Researcher: The site mixes exposed strand backbone, nonpolar side chains and acidic loops, so a binder must replace the water around polar groups while covering greasy ones. The target is an Ig-like domain-containing protein from Microbacterium, possibly just one domain of it, and the binder is a nanobody.

Target sequence: MLRALDPAESPASDAYRVPWHVDRDDPAHPLIVNESPDALTYVRIHVADGDHAPDRESWGRMGPGESRELCLCGCDLDDTTVTITWFRADGELEWAWAFVL

Starting nanobody: EVQLVESGGGLVQAGDSLRLSCTASGRNANKGFVAWFRQAPGKEREFVSVILLLIGMTDYADSVRGRFSISADSAKNTVYLQMNSLKPEDTAVYYCAVVLENDWHYAYRPGKYDHWGQGTQVTVSS

A model of the two together, with the target as the first chain:
């Protein structure tokens, strides 16, 4: 079977941590930072506000220490979920992390 | 808070199919990671399948790959587990679990989940 993610491969996966830091000083404009030493590729942001089609932004490549602001100005923050998806620079496995504000 | 109700379990014969449902209610019910776990008597709870609702990513334990399918109906706040070609070794109590914040890579770990259903029994006779 080919899988984008394989939780059964746990021992190898424990070596990699979620690379993202979210600065919530202004929760309507969180700053998302790649705090890893690696460039991340095909970075995409998925925002769900309410129960309908998610809004998606493509951020492309983010190098170490790079940050981007996400605008949630029109969102109900208590009802907003954000998911980041990305690849590592030399990997074929898609990674995902979901958070709330 | 989120509340989860599983349904659809029962006694079936090997080779049969069942569809389990996990219906969520409460604030944030149709969000985050939803996973199925199962626990056979005398065994530890094991991962079965997961969906990340926002983007539709799914994964499965190797033991069920190709036989089980996870899906969601957002209008009903319900996640389904379609179980085909059932075997006696699939006999277990099946639990659904949810969490709003998780790393996809750790989605198989039961300790990452905040809310759990009460479980529904699936028994597969030979």
């Amino acid at each position: 079977m080919l899988r984008a993610l394989d939780p059964a491969e746990s021992p190898a996966s424990d070596a990699y941590r979620v690379p993202w830091h979210v600065d919530r000083d202004d929760p309507a404009h969180p700053l998302i930072v790649n705090e890893s030493p690696d460039a991340l590729t095909y970075v995409r942001i998925h925002v769900a506000d309410g129960d309908h089609a998610p809004d998606r932004e493509s951020w492309g490549r983010m190098g170490p220490g790079e940050s981007r602001e996400l605008c949630l100005c029109g969102c109900d923050l208590d009802d907003t979920t954000v998911t980041i998806t990305w690849f590592r620079a030399d990997g074929e496995l898609e990674w995902a992390w979901a958070f709330v504000l | 808070e989120v509340q989860l109700v599983e349904s659809g379990g029962g006694l079936v014969q090997a080779g049969d199919s069942l569809r389990l449902s996990c219906t969520a209610s409460g604030r944030n019910a149709n969000k985050g990671f939803v996973a199925w776990f199962r626990q056979a008597p005398g065994k530890e709870r094991e991962f079965v399948s997961v969906i990340l609702l926002l983007i539709g990513m799914t994964d499965y334990a190797d033991s069920v790959r190709g036989r089980f399918s996870i899906s969601a109906d957002s209008a009903k706040n319900t996640v389904y587990l379609q179980m085909n070609s059932l075997k006696p070794e699939d006999t277990a109590v099946y639990y659904c679990a949810v969490v709003l914040e998780n790393d996809w890579h750790y989605a198989y770990r039961p300790g990452k989940y905040d809310h759990w259903g009460q479980g529904t029994q699936v028994t597969v006779s030979s």

Modeller: All structures and binding effects here are computed, not measured. Numbering runs sequentially along each chain, with no antibody scheme. At the start, the binder's CDR3 forms backbone hydrogen bonds with target Ala96 and Ala98, CDR2 lies against target His46 to Ala48, and CDR1 reaches target Asp79.

Researcher: The first round mutates CDR3 with N102D, D103N and Y106S. Is binding to the target diminished?

Modeller: Yes, predicted binding is diminished. Binder Asn102 originally bonds backbone to backbone with target Ala98, Asp103 touches target Val18, and Tyr106 grazes target Ser13, Asp14 and Tyr16. The variant has no reliable placement, so its contacts are unknown.

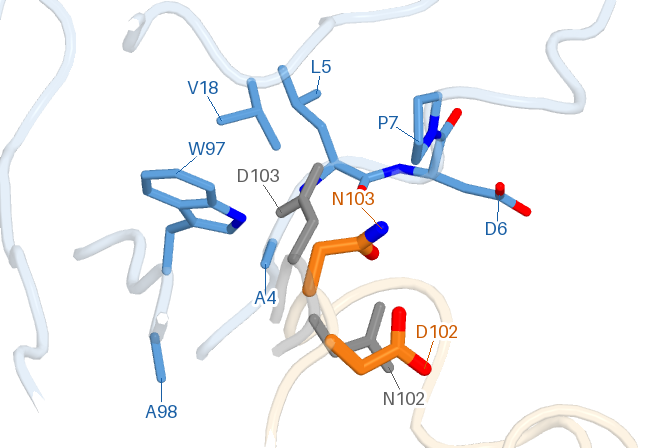
D103N and N102D near target Val18, Trp97 and Ala98, with old side chains gray, new ones orange and target residues blue. In every panel, a dashed line is a polar contact in that particular model; the discussion ignores those that don't recur across predictions.

Researcher: Back on the starting design, explain briefly how N102L, Y108N and R109T change binding.

Modeller: They erode predicted binding, leaving the docking uncertain. Threonine cannot reproduce the salt bridge from binder Arg109 to target Asp14, which may matter. But Tyr108, lightly touching target Pro7, and the strand-pairing Asn102 change too.

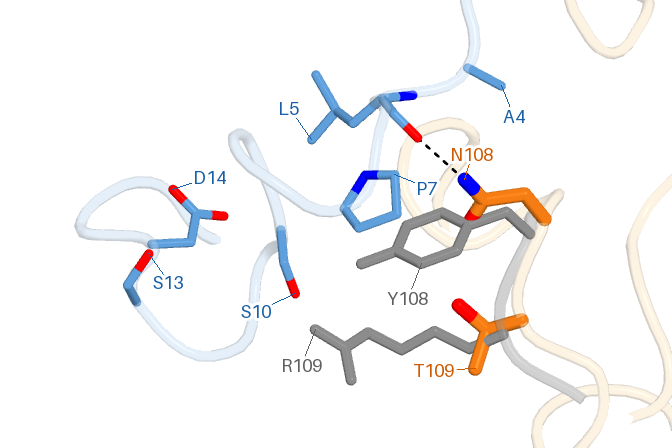
Y108N and R109T near target Pro7, Ser13 and Asp14.

Researcher: Does D103A alone impair binding?

Modeller: No, it greatly improves predicted binding and gives the best design so far. Binder Asp103 presses against target Val18, whereas alanine just brushes target Val18, Ala96 and Trp97. Nearby, binder His105 and Tyr106 gain hydrogen bonds to the backbone of target Tyr16. Burying a carboxylate among nonpolar groups is costly, so removing it probably lets the loop settle.

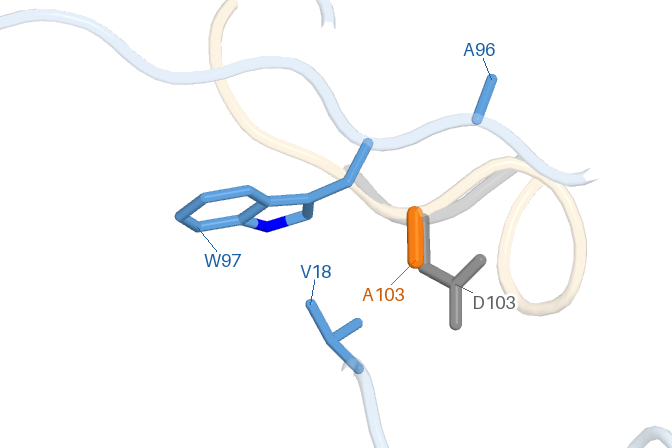
D103A beside target Val18, Ala96 and Trp97.

Researcher: With Ala103 carried forward, state how R27L, L54A and L100N alter the interaction.

Modeller: The predicted interaction is much diminished, with no dependable pose. Binder Arg27 has no steady contact to lose, but Leu54 covers target His46, Val47, Ala48 and Pro54, and Leu100 meets target Val100. Giving up both nonpolar contacts is a plausible cause.

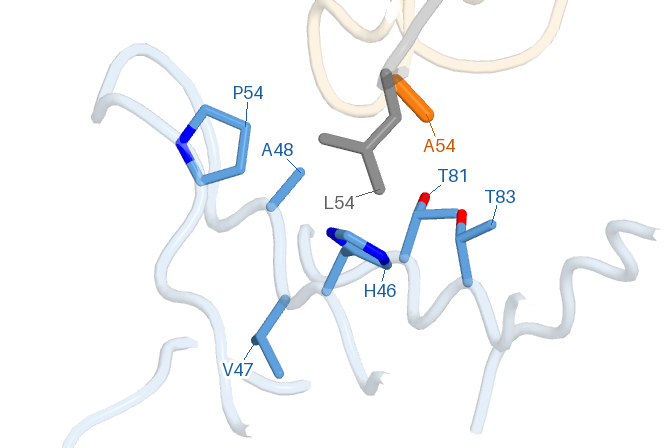
L54A beside target His46, Val47, Ala48 and Pro54.

Researcher: Is binding diminished in the H105Y variant?

Modeller: Yes, sharply, in the prediction. Like histidine, the tyrosine bonds to the target's Tyr16 backbone and contacts its Tyr16 and Trp95. Yet binder Tyr106 loses its hydrogen bond to target Tyr16, and binder Tyr108 loses one to target Asp14. The larger ring may keep its own contacts by displacing its neighbours.

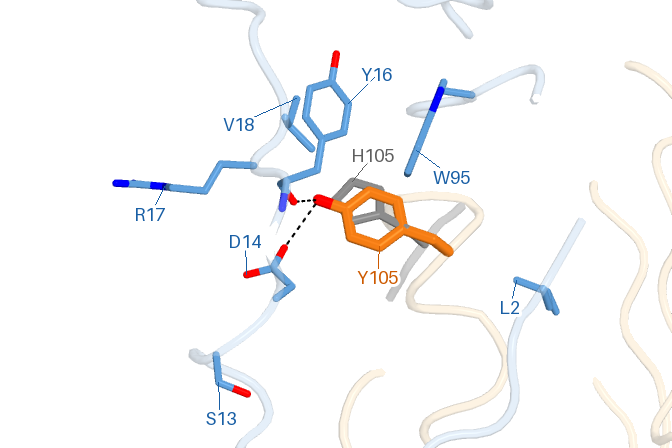
H105Y among target Ser13, Tyr16 and Trp95.

Researcher: What do F33V, L100I and N102K do to binding?

Modeller: They erode it badly in the model, which finds no convincing complex. Beforehand, binder Phe33 skims target Ala98, Leu100 touches target Val100, and Asn102 pairs with the Ala98 backbone. Branching or added charge might disturb that pairing, but the effects cannot be separated.

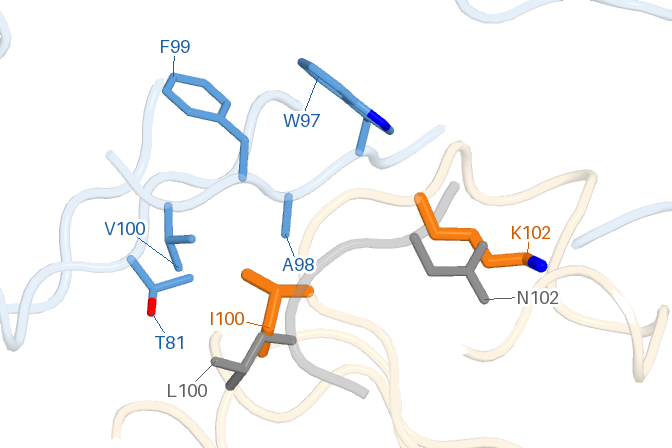
N102K and L100I near target Trp97, Ala98 and Val100.

Researcher: Do F33D, L54G and Y108M impair binding?

Modeller: Yes, predicted binding is severely impaired and the pose is unresolved. Glycine removes the binder side chain covering target His46 to Ala48. Methionine lacks the hydroxyl that Tyr108 can offer target Asp14, and Asp33 brings charge near nonpolar target Ala98. Any could contribute.

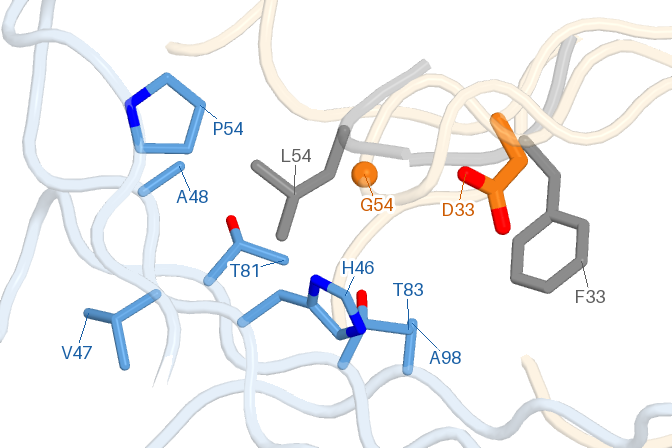
L54G and F33D, laid onto the earlier design's pose, near target His46, Ala48 and Ala98.

Researcher: How do L54T, D59W and N102G alter the interaction?

Modeller: The predicted interaction is enhanced, making this the best design so far. Binder Thr54 trades leucine's nonpolar contacts for a hydrogen bond to target Thr83. Trp59 rests against target Pro7, where aspartate has no steady contact, and Gly102 keeps the backbone bond to target Ala98. The pose shifts, bringing binder Arg27 and Asn28 to target Asp78, and Asn28 to Asp79. Aromatic rings suit proline, but the credit belongs to the set.

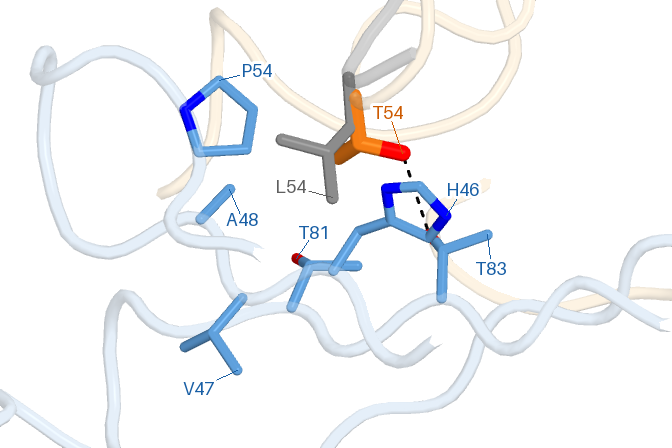
L54T beside target His46, Ala48 and Thr83.

Researcher: Keeping those three, is binding diminished by N28I, G102A and H105L?

Modeller: Yes, predicted binding falls steeply, and no placement is trustworthy. The mutations hit three hydrogen-bonding positions: binder Asn28 at target Asp78 and Asp79, Gly102 at target Ala98, and His105 at target Tyr16. Nonpolar side chains may suit these polar contacts poorly.

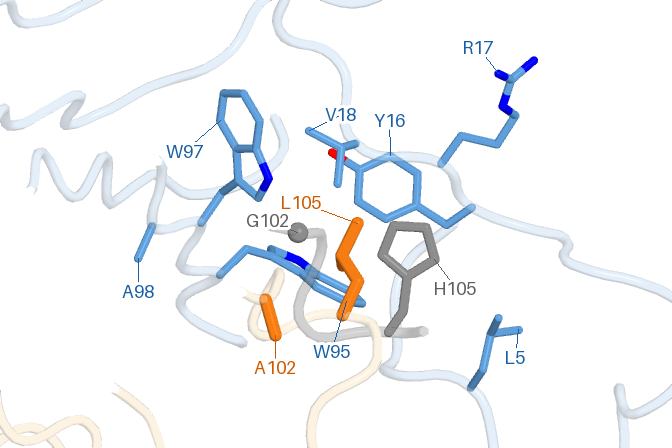
H105L and G102A near target Tyr16, Trp95 and Ala98.

Researcher: Explain how G102H, H105A and R109Y change binding.

Modeller: They strongly erode predicted binding, with no clear docking. Alanine removes the ring that binder His105 sets against target Leu5, Ser13 and Trp95. Tyr109 cannot keep arginine's salt bridge to target Asp14, and His102 adds bulk at the strand pairing. None is isolated as the cause.

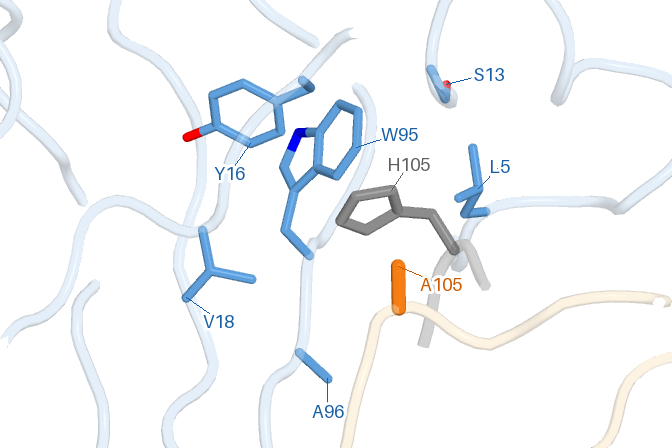
H105A, laid onto the earlier design's pose, near target Leu5, Tyr16 and Trp95.

Researcher: Does the combination K31L, I55K and R109H impair binding?

Modeller: Yes, heavily, according to a prediction that settles on no firm pose. Binder Lys31 and Arg109 form salt bridges with target Asp79 and Asp14, and both full charges go. Meanwhile lysine replaces Ile55 against target His46 and Thr83. Charge probably leaves where it is useful and arrives where it is hard to hydrate.

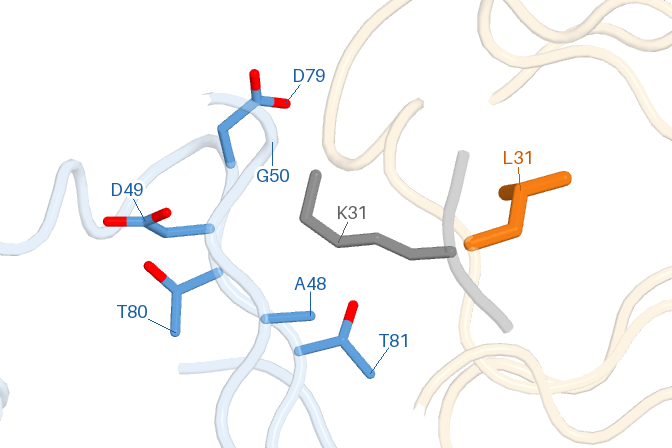
K31L near target Ala48, Gly50 and Asp79.

Researcher: State how W59K, A103V and H105Y alter the interaction.

Modeller: It is predicted to be greatly diminished, with the arrangement uncertain. H105Y is already unfavourable alone in an earlier design and may suffice here. The binder also loses the Trp59 ring at target Pro7, and valine may crowd the space by target Val18.

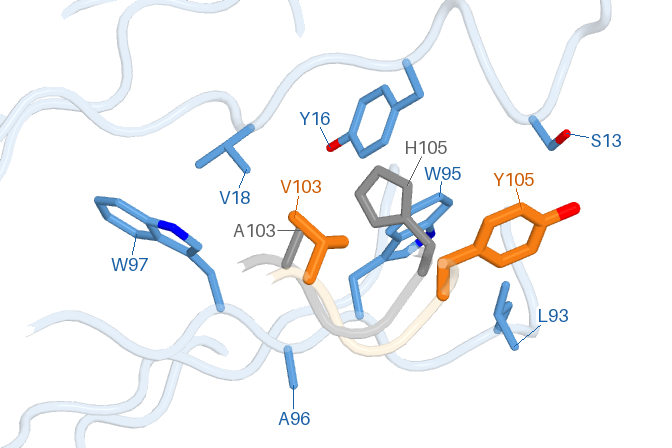
H105Y and A103V near target Tyr16, Val18 and Trp95.

Researcher: Is binding diminished with F33I, T54L and M57R?

Modeller: No, predicted binding is enhanced, and this becomes the best design so far. The restored binder Leu54 swaps threonine's hydrogen bond for broad contact with target His46 to Ala48, Pro54 and Thr81 to Thr83. Arg57 keeps methionine's contact with target Ala4 and gives up Ala96, adding a salt bridge and a hydrogen bond to target Glu94. Ile33 loses phenylalanine's contact with target Ala98. Elsewhere, binder Glu101 pairs with target Arg24 and Lys31 bonds to target Asp78, while Asn28 loses its hydrogen bonds. Better burial and charge pairing plausibly outweigh the losses.

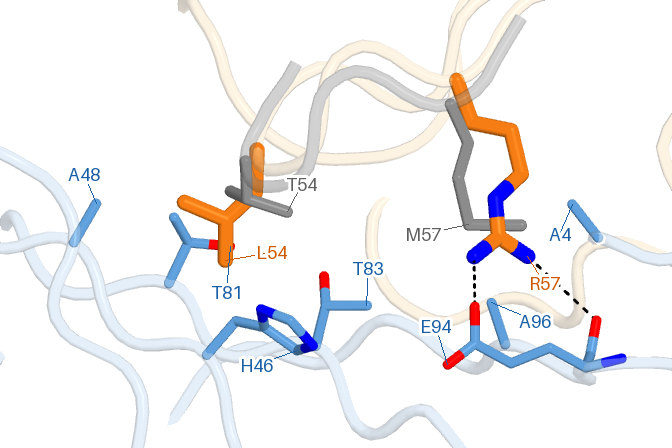
T54L and M57R near target His46, Thr83 and Glu94.

Researcher: Building on that design, what does L100P do to binding?

Modeller: It erodes predicted binding drastically, leaving no credible pose. Binder Leu100 lies against target Val100, just before the paired stretch of CDR3. Proline offers less reach, lacks an amide hydrogen and restricts the backbone, so it may distort that stretch.

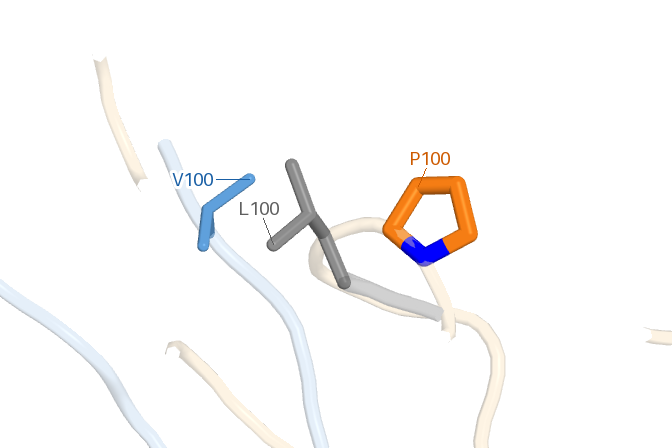
L100P, laid onto the earlier design's pose, beside target Val100.

Researcher: Do N28A, E101G and Y106V impair binding?

Modeller: Yes, computed binding is greatly impaired, with no assured docking. Binder Asn28 only grazes target Asp78. The likelier costs are Glu101, which bridges to target Arg24 and contacts Trp97 and Phe99, and Tyr106, which bonds to the backbone of target Asp14 and Tyr16.

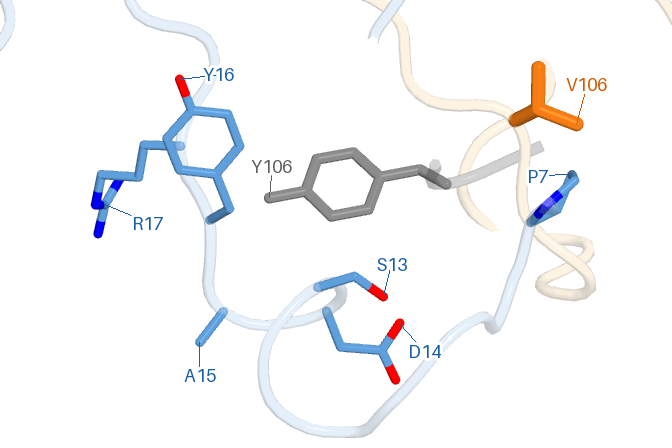
Y106V, laid onto the earlier design's pose, near target Asp14 and Tyr16.

Researcher: How do R27S, G102E and Y106N alter the interaction?

Modeller: The modelled interaction is much diminished. Binder Ser27 loses arginine's salt bridge to target Asp78, and Asn106 loses tyrosine's hold on target Asp14 and Tyr16. Glu102 retains the backbone bond to target Ala98, so that bond does not require glycine. Short polar side chains probably cannot reach the partners of longer ones.

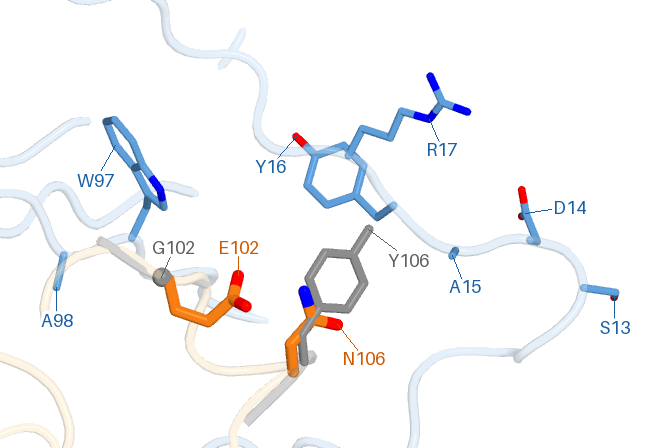
Y106N and G102E near target Asp14, Tyr16 and Ala98.

Researcher: Is binding diminished by R27H, L100I and Y106I?

Modeller: Yes, markedly, in a prediction with no secure placement. Histidine is a poor stand-in for binder Arg27's charge at target Asp78, and isoleucine lacks Tyr106's ring and hydroxyl near target Asp14. L100I reshapes the contact with target Val100, but its share is unknown.

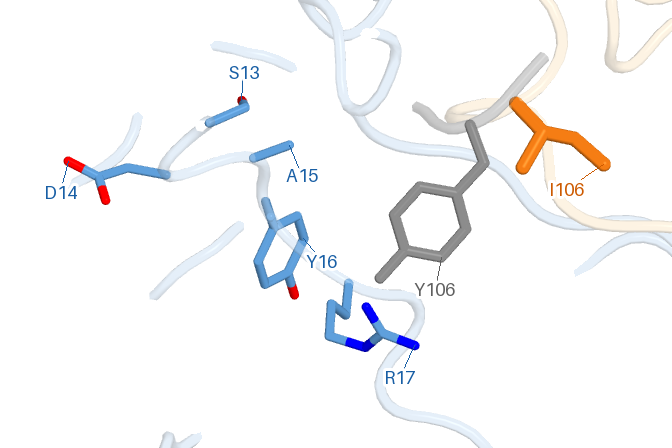
Y106I near target Ser13, Asp14 and Tyr16.

Researcher: Explain how L54Y, E101M and A103V change binding.

Modeller: They erode predicted binding deeply, and the complex is ill defined. Tyrosine may be too large for binder Leu54's place between target His46 and Thr83. Met101 cannot form glutamate's salt bridge with target Arg24, and Val103 again adds bulk near target Val18.

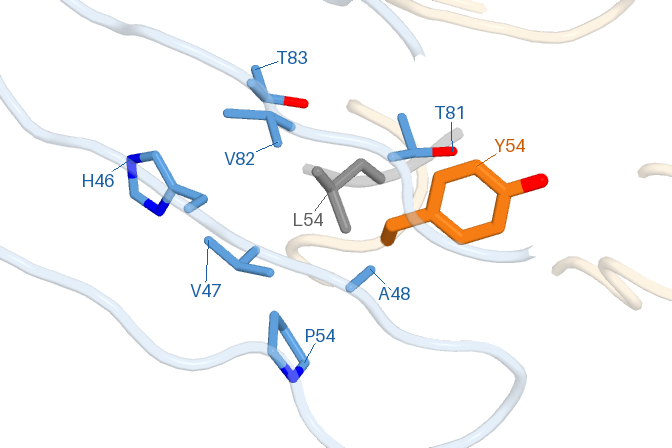
L54Y among target His46, Ala48 and Thr83.

Researcher: Which design comes out best overall?

Modeller: The one carrying F33I, M57R, D59W, N102G and D103A, with Leu54 restored. Its predicted binding is far better than the starting design's, and its interface is modelled with confidence.

Final nanobody: EVQLVESGGGLVQAGDSLRLSCTASGRNANKGIVAWFRQAPGKEREFVSVILLLIGRTWYADSVRGRFSISADSAKNTVYLQMNSLKPEDTAVYYCAVVLEGAWHYAYRPGKYDHWGQGTQVTVSS

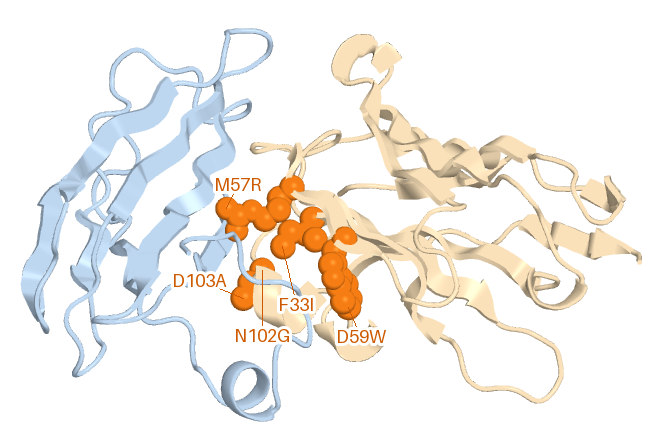
The whole final complex, with the target pale blue, the binder pale orange and side chains that differ from the start as orange spheres.

Researcher: What does this target want from a binder?

Modeller: The predictions favor a CDR3 that pairs its backbone with target Ala96 and Ala98, through binder Trp104 and Gly102, with small, uncharged Ala103 between them. Binder His105, Tyr106 and Tyr108 supply hydrogen-bonding rings for the target's Asp14 to Tyr16 region.

They also favor nonpolar cover: binder Leu54 and Ile55 over target His46 and Thr83, Leu100 against target Val100, and Trp59 against target Pro7. Around these, long charged side chains find partners: binder Arg27 with target Asp78, Arg57 with target Glu94, and Glu101 with target Arg24.

The clearest things to avoid, each shown by a single mutation, are aspartate at binder position 103, tyrosine at 105 and proline at 100. Shortening Tyr106 or removing salt bridges also looks unfavourable, though that evidence comes only from combined mutations.